Q: The target is a putative Se/S carrier protein-like domain-containing protein from Clostridiaceae: MSLYILFPNHSNGMLMENILIENNIKYTISPTPRELSICCGISIIINKEDRQLVEELIEEESNLKIEGIHELKKKRKKFINI

The starting nanobody, numbered sequentially, is: QVQLQESGGGLVQAGGSLRLSCAASERISDDGFWGWFRQAPGREREFLAQIYVGGDYTYYAESVKDRTTISRDNAKNTVYLEMNNLNADDTGIYFCAAVPGYSGDPVGQGWYWGQGTQVTVSS

Here is the predicted structure of the unmutated complex.
Amino acid sequence: MSLYILFPNHSNGMLMENILIENNIKYTISPTPRELSICCGISIIINKEDRQLVEELIEEESNLKIEGIHELKKKRKKFINI
Amino acid sequence: QVQLQESGGGLVQAGGSLRLSCAASERISDDGFWGWFRQAPGREREFLAQIYVGGDYTYYAESVKDRTTISRDNAKNTVYLEMNNLNADDTGIYFCAAVPGYSGDPVGQGWYWGQGTQVTVSS
Repeated sequence: MSLYILFPNHSNGMLMENILIENNIKYTISPTPRELSICCGISIIINKEDRQLVEELIEEESNLKIEGIHELKKKRKKFINI
Repeated sequence: QVQLQESGGGLVQAGGSLRLSCAASERISDDGFWGWFRQAPGREREFLAQIYVGGDYTYYAESVKDRTTISRDNAKNTVYLEMNNLNADDTGIYFCAAVPGYSGDPVGQGWYWGQGTQVTVSS
């Protein structure tokens, strides 16, 4: 299971990315999964083990806004040439 | 490592149109996406537009969405940016960006960046 952090805009995503870098927390920039949003955008994937630390960092940063943190199954490799 | 190369920058007249392209050295997988950003002198890099490789879903910065179009050609590993009705505030370095594909695992991957191309809007 992967944790997806969602953002209202790219500026908040970039702020979150900087916070993760400063705290040496592994992340990956990812397109927002369709089941979480109709609109295209970015999200940040983090490890489940880092959830509590990341939530604390989000609460400490008054300028950061997120849409939420969601747990999703890792996508199986689904190769359909149809 | 994906390498990105922008082209199409230069001098543009106010009221004119900007048409940029950016080619990737490797294929970007279907779960990856492209972005365009810009940076004016003394300002932070600003997001402009994003498009998925595996679909036609796009996202635009509110400030430019009414005059900006992002598109791609997967056969050429290329992304495009068109922006109309330029003004002096559009002057800056324009950057192609990509996340070359991955979902599910945090592996320390952020955006890959091109070198940038200068766009200068004259009156």

A: All structures and binding effects here are computed predictions, with no experimental measurements behind them.

Q: The first round is F33Y+Y52F. Binder F33 rests against target S30, P31 and I42, while binder Y52 contacts P31 and hydrogen-bonds to the G41 backbone. What happens?

A: The pair ranks worse and is dropped. No reliable binding arrangement emerges. Adding a hydroxyl at a largely nonpolar contact or removing a bonded one could be responsible.

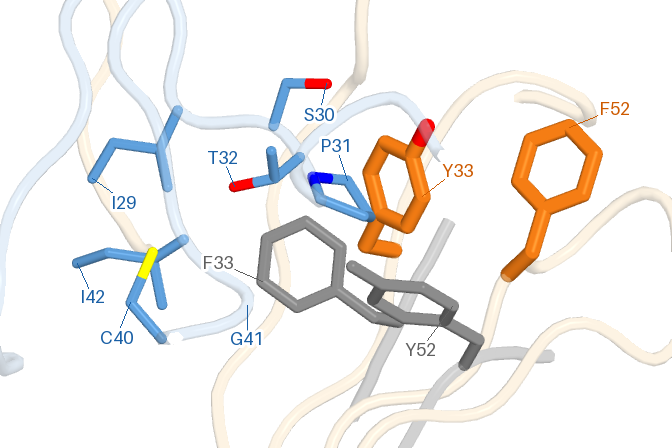
F33Y+Y52F near target P31, G41 and I42, with old side chains gray, new ones orange and target residues blue. Throughout, dashed lines are the polar contacts of just the one model drawn; the text follows the consensus of the predictions, so the two can differ.

Q: What about Y59G? This CDR2 tyrosine lies against target H10 and C40.

A: It ranks about the same and is not kept. Glycine makes no lasting contact, and binder Q50 loses its hydrogen bond to target G41, so these interactions seem dispensable here.

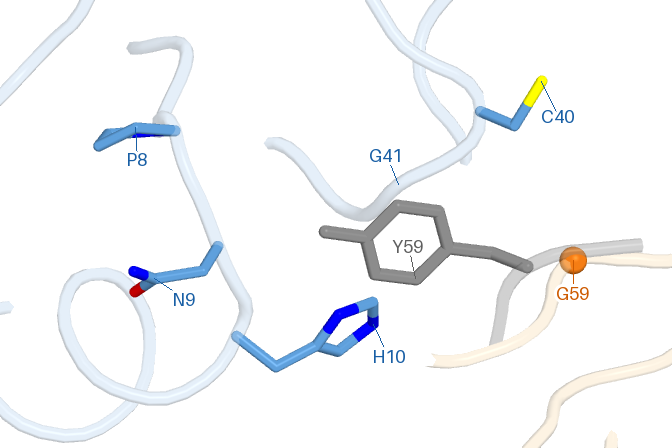
Y59G beside target H10, C40 and G41.

Q: And F33I, replacing the CDR1 ring that meets target S30, P31 and I42?

A: It is predicted to boost binding and becomes the best design so far. Isoleucine retains only the P31 contact. A smaller hydrophobic side chain may fit this spot more comfortably.

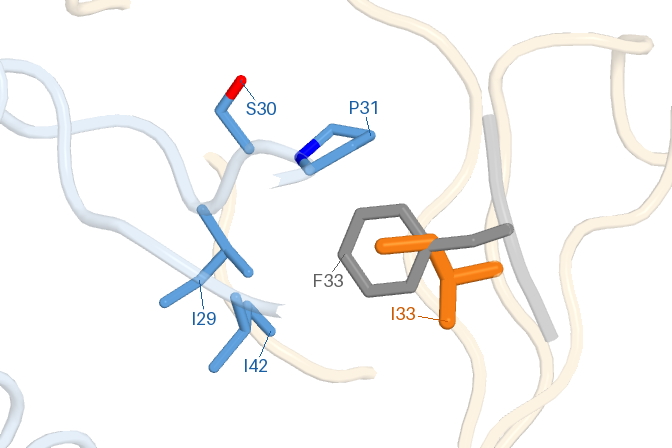
F33I beside target S30, P31 and I42.

Q: Next is Y102P+S103T+V107G in CDR3. Y102 contacts target P31 and I45 and hydrogen-bonds to K75, S103 has no steady partner, and V107's backbone bonds to target T28.

A: The ranking is essentially unchanged, so these are left out. P102 grazes target I80, and T103 stays free. G107 bonds to target Y27 and T28, binder G108 switches from Y27 to T28, and binder Q109 loses its backbone bonds to Y27 and I29. Gains and losses may cancel.

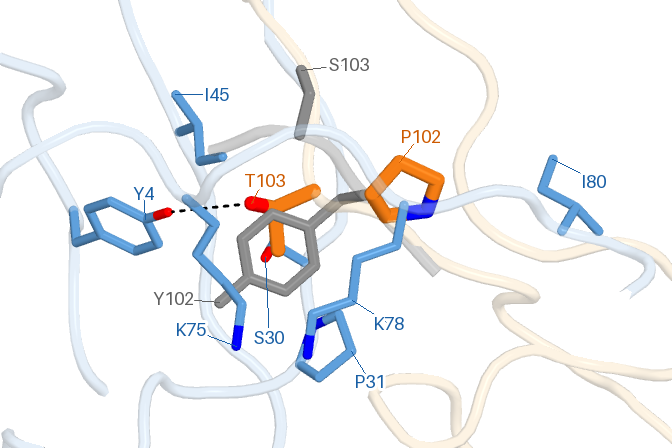
Y102P+S103T near target P31, I45, K75 and I80, with the old binder overlaid on the new pose.

Q: How does D31M+D105N fare? Binder D31 brushes target P31, while D105 forms a salt bridge with target K74 and a backbone bond to T28.

A: It is expected to hurt greatly and is discarded. The complex becomes uncertain. Neutral asparagine cannot form the salt bridge, a plausible cause, though the methionine may also contribute.

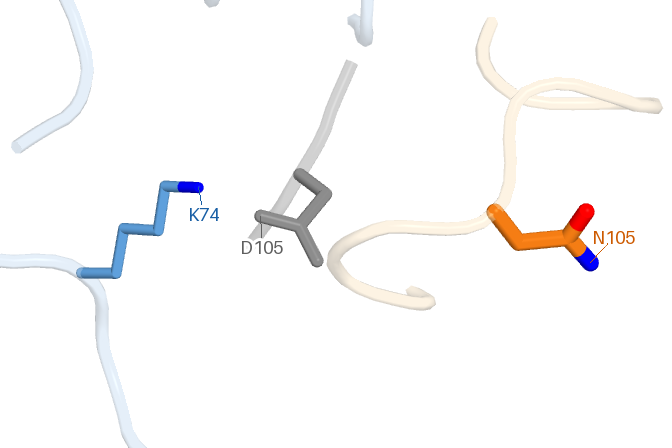
D105N near target K74, overlaid on the earlier pose.

Q: What of V107P+G110N? Binder V107 has its backbone bond to target T28, and G110 lightly touches target E17 and I29.

A: This ranks far lower and is set aside, with no dependable placement. Proline restricts the backbone and lacks an amide hydrogen, while asparagine adds bulk. Either could disturb how CDR3 lies along the target.

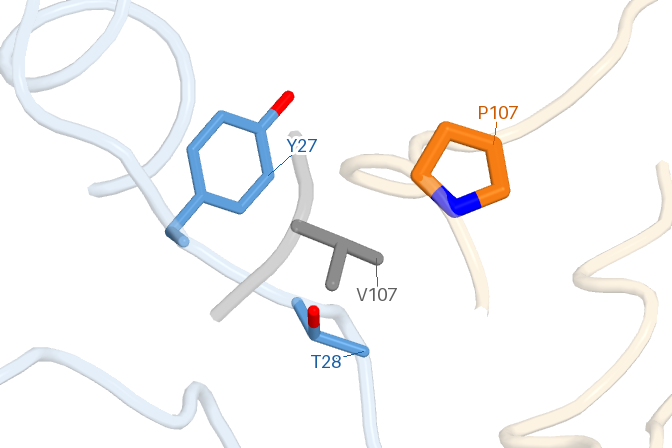
V107P near target Y27 and T28, overlaid on the earlier pose.

Q: Now Y52N+P106G. Binder Y52 meets target P31 and G41, and P106 nestles against target K26, Y27, I45, I46 and N47.

A: The pair is expected to help and is carried forward. The binder shifts: N52 keeps only P31, G106 has no steady contact, and binder W111 gains a backbone bond to target E17. Binder Y102 leaves target I45, while G104 and D105 lose backbone bonds to target S2 and T28. Glycine's flexibility may let CDR3 settle differently, but the contacts alone do not explain the gain.

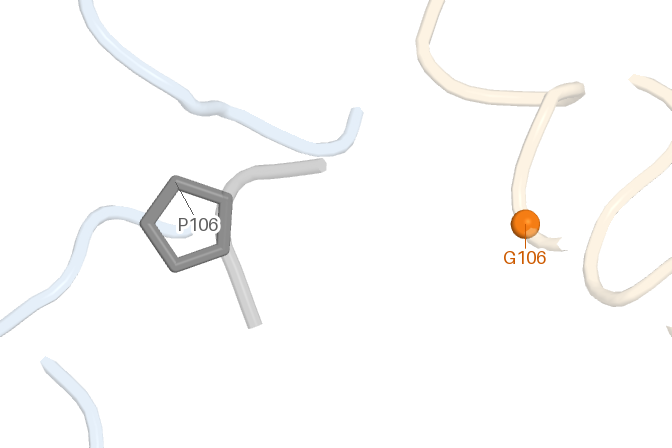
P106G, with the old binder overlaid on the new pose and no target residue close enough to draw.

Q: What does D31F+D56G+G108S do? Binder D31 skims target P31, D56 has no steady partner, and G108 skims target T28.

A: It ranks higher, and all three replacements stay. S108 lies against target Y27 and hydrogen-bonds to its backbone. F31 grazes target P31 and I82, and G56 also grazes I82. The serine bond or less negative charge near the target's C-terminus could help, but their shares are unknown.

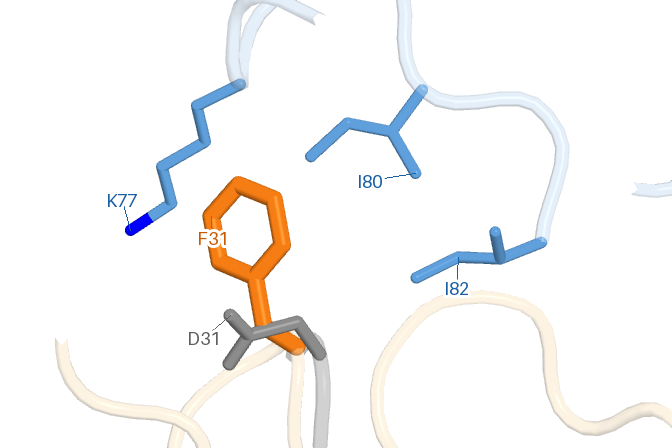
D31F near target K77, I80 and I82.

Q: And G106Y+W111H? In the best design so far, G106's backbone bonds to target K26. W111 covers target I29 and I42, with a backbone bond to E17.

A: The pair is predicted to diminish binding sharply and is rejected. No trustworthy arrangement remains. Histidine offers less surface to the two isoleucines, and tyrosine may crowd the loop.

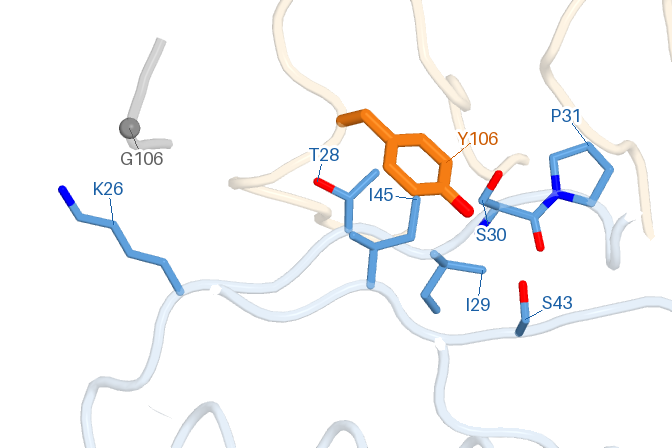
G106Y near target K26, T28 and I45, overlaid on the earlier pose.

Q: Then Y59W, where the binder's tyrosine now rests on target G41?

A: It ranks about level and is not adopted. Tryptophan keeps that contact, and binder F31 settles against target I82. With glycine also neutral earlier, size seems to matter little here.

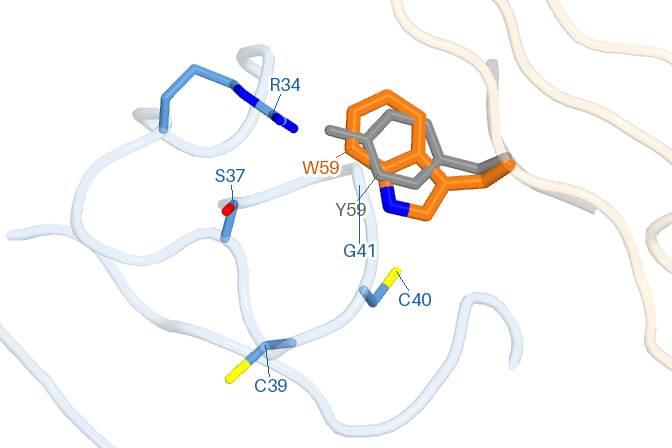
Y59W beside target R34, C40 and G41.

Q: What about G32A+G106S+G110E? Binder G32 brushes target P31, G106 bonds to target K26, and G110 skims target E17, Y27 and I29.

A: The combination ranks far worse and is dropped. Its placement is unreliable. Losing three glycines may strain the loops, and the new glutamate could repel target E17.

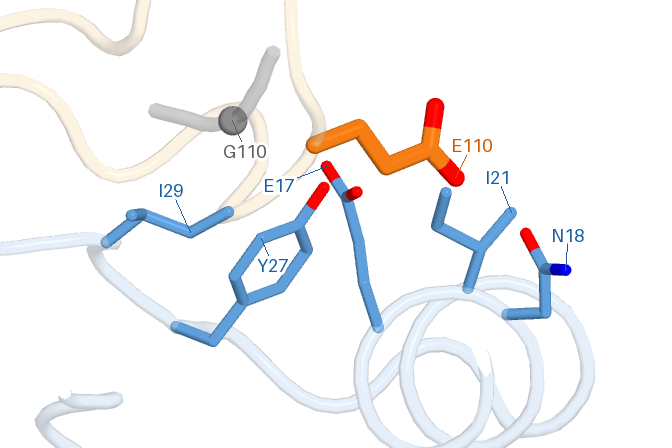
G110E near target E17, Y27 and I29, overlaid on the earlier pose.

Q: How about I33T+G106D? Binder I33 sits against target S30 and P31, and G106 has its bond to K26.

A: This is expected to hurt badly and is not retained. No clear binding mode appears. Threonine makes a hydrophobic contact more polar, while aspartate adds charge and restricts the loop; either might account for it.

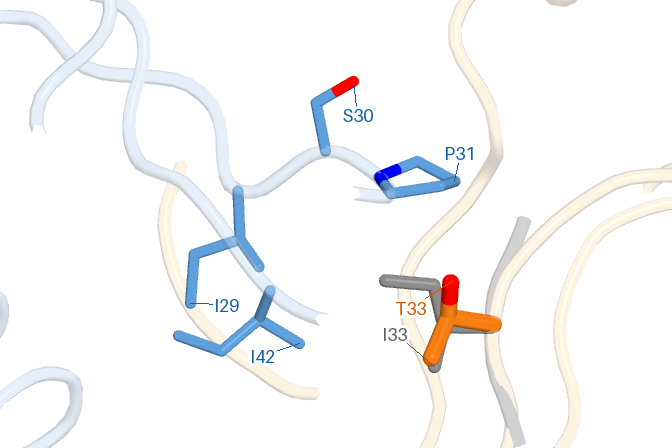
I33T near target S30, P31 and I42, overlaid on the earlier pose.

Q: Next is Y57F. This CDR2 tyrosine leans on target R34 and I82.

A: Predicted binding is about unchanged, so tyrosine stays. Phenylalanine holds no steady contact, suggesting that the hydroxyl helps position the ring but adds little overall.

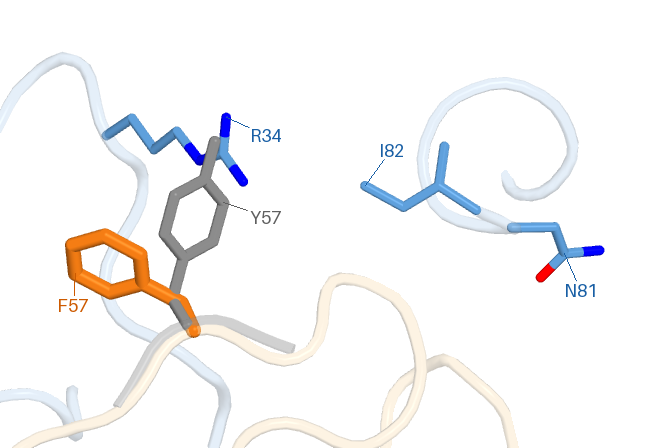
Y57F near target R34, N81 and I82.

Q: And Y57V, replacing that same ring against target R34 and I82?

A: It ranks much the same and is passed over. Valine only brushes R34, so an aromatic ring appears optional here.

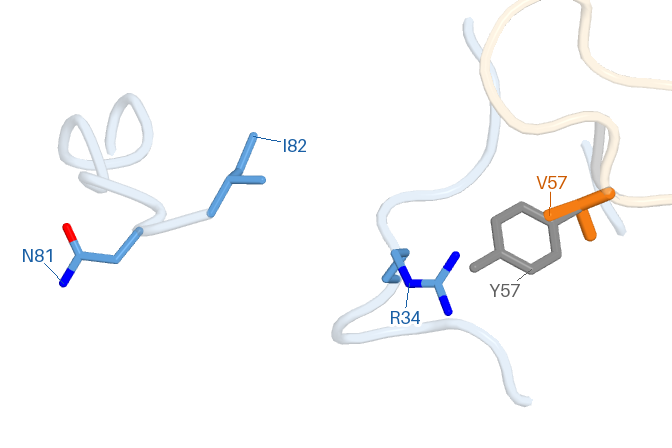
Y57V near target R34, N81 and I82.

Q: What follows from I33V+G55M? Binder I33 contacts target S30 and P31, and G55 shares a backbone hydrogen bond with target I82.

A: The pair ranks better and becomes the best design so far. V33 keeps P31, while binder N52 loses it. M55 trades the backbone bond for packing against target I82, joined by binder F31. Binder Y57 and Y59 gain hydrogen bonds to target N81 and R34, respectively. A hydrophobic cluster around I82 may explain the gain, though neither replacement is isolated.

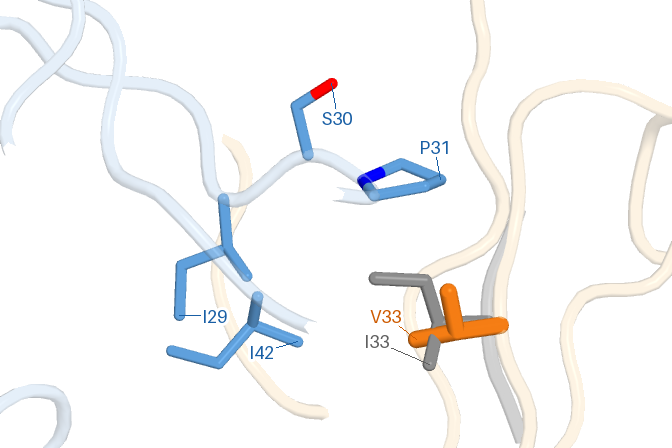
I33V beside target S30, P31 and I42.

Q: And F31D+G106L? Binder F31 now lies against target K77 and I82, and G106 still bonds to K26.

A: The pair is predicted to diminish binding greatly and is discarded. The binder shifts, and D31 only grazes target P31. L106 meets target K26, Y27, I45, I46 and N47, as proline once did, and binder Y102 gains target S2, T28 and I45. Binder M55 loses target I82, however, and Y57 loses N81. The new contacts apparently cannot make up for releasing the target's tail.

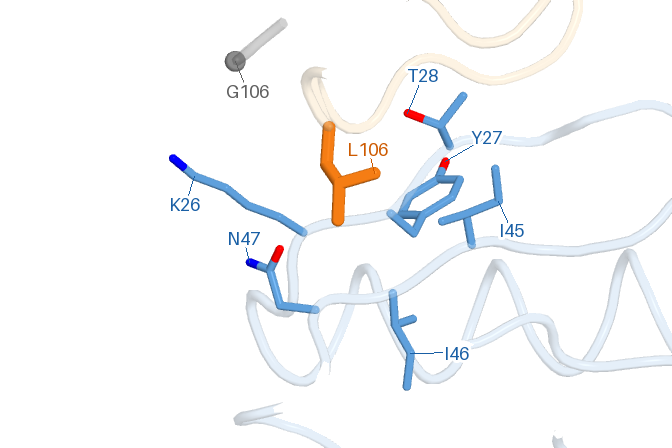
G106L near target K26, Y27 and I45, with the old binder overlaid on the new pose.

Q: Which design is best overall?

A: The one from the I33V+G55M round, which ranks far higher than the start and has a confidently predicted interface. It carries D31F+F33V+Y52N+G55M+D56G+P106G+G108S: QVQLQESGGGLVQAGGSLRLSCAASERISDFGVWGWFRQAPGREREFLAQINVGMGYTYYAESVKDRTTISRDNAKNTVYLEMNNLNADDTGIYFCAAVPGYSGDGVSQGWYWGQGTQVTVSS

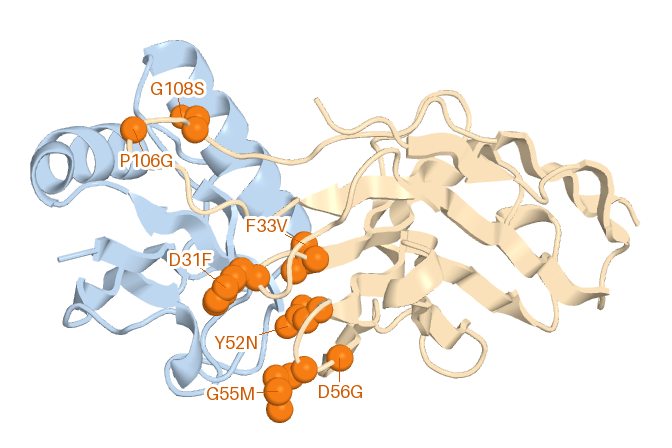
The final complex, target pale blue and binder pale orange, with side chains that differ from the start as orange spheres.

Q: What does this target want from a binder?

A: The predictions favor a CDR3 that hydrogen-bonds along target K26 to I29, using binder G106, S108 and Q109, with W111's large ring over target I29 and I42. They favor a modest hydrophobic side chain at binder 33 against target P31, and hydrophobic residues at 31 and 55 around target I82.

Binder F37 and W113 cover target M14, while F47 and Q50 meet H10, though none is varied here. Binder positions 57 and 59 tolerate quite different sizes.

The predictions argue against replacing the binder's glycines at 106 and 110, proline at 107, a hydroxyl at 33, shrinking W111 or neutralizing D105. Each caution comes from combined replacements, so none is established alone.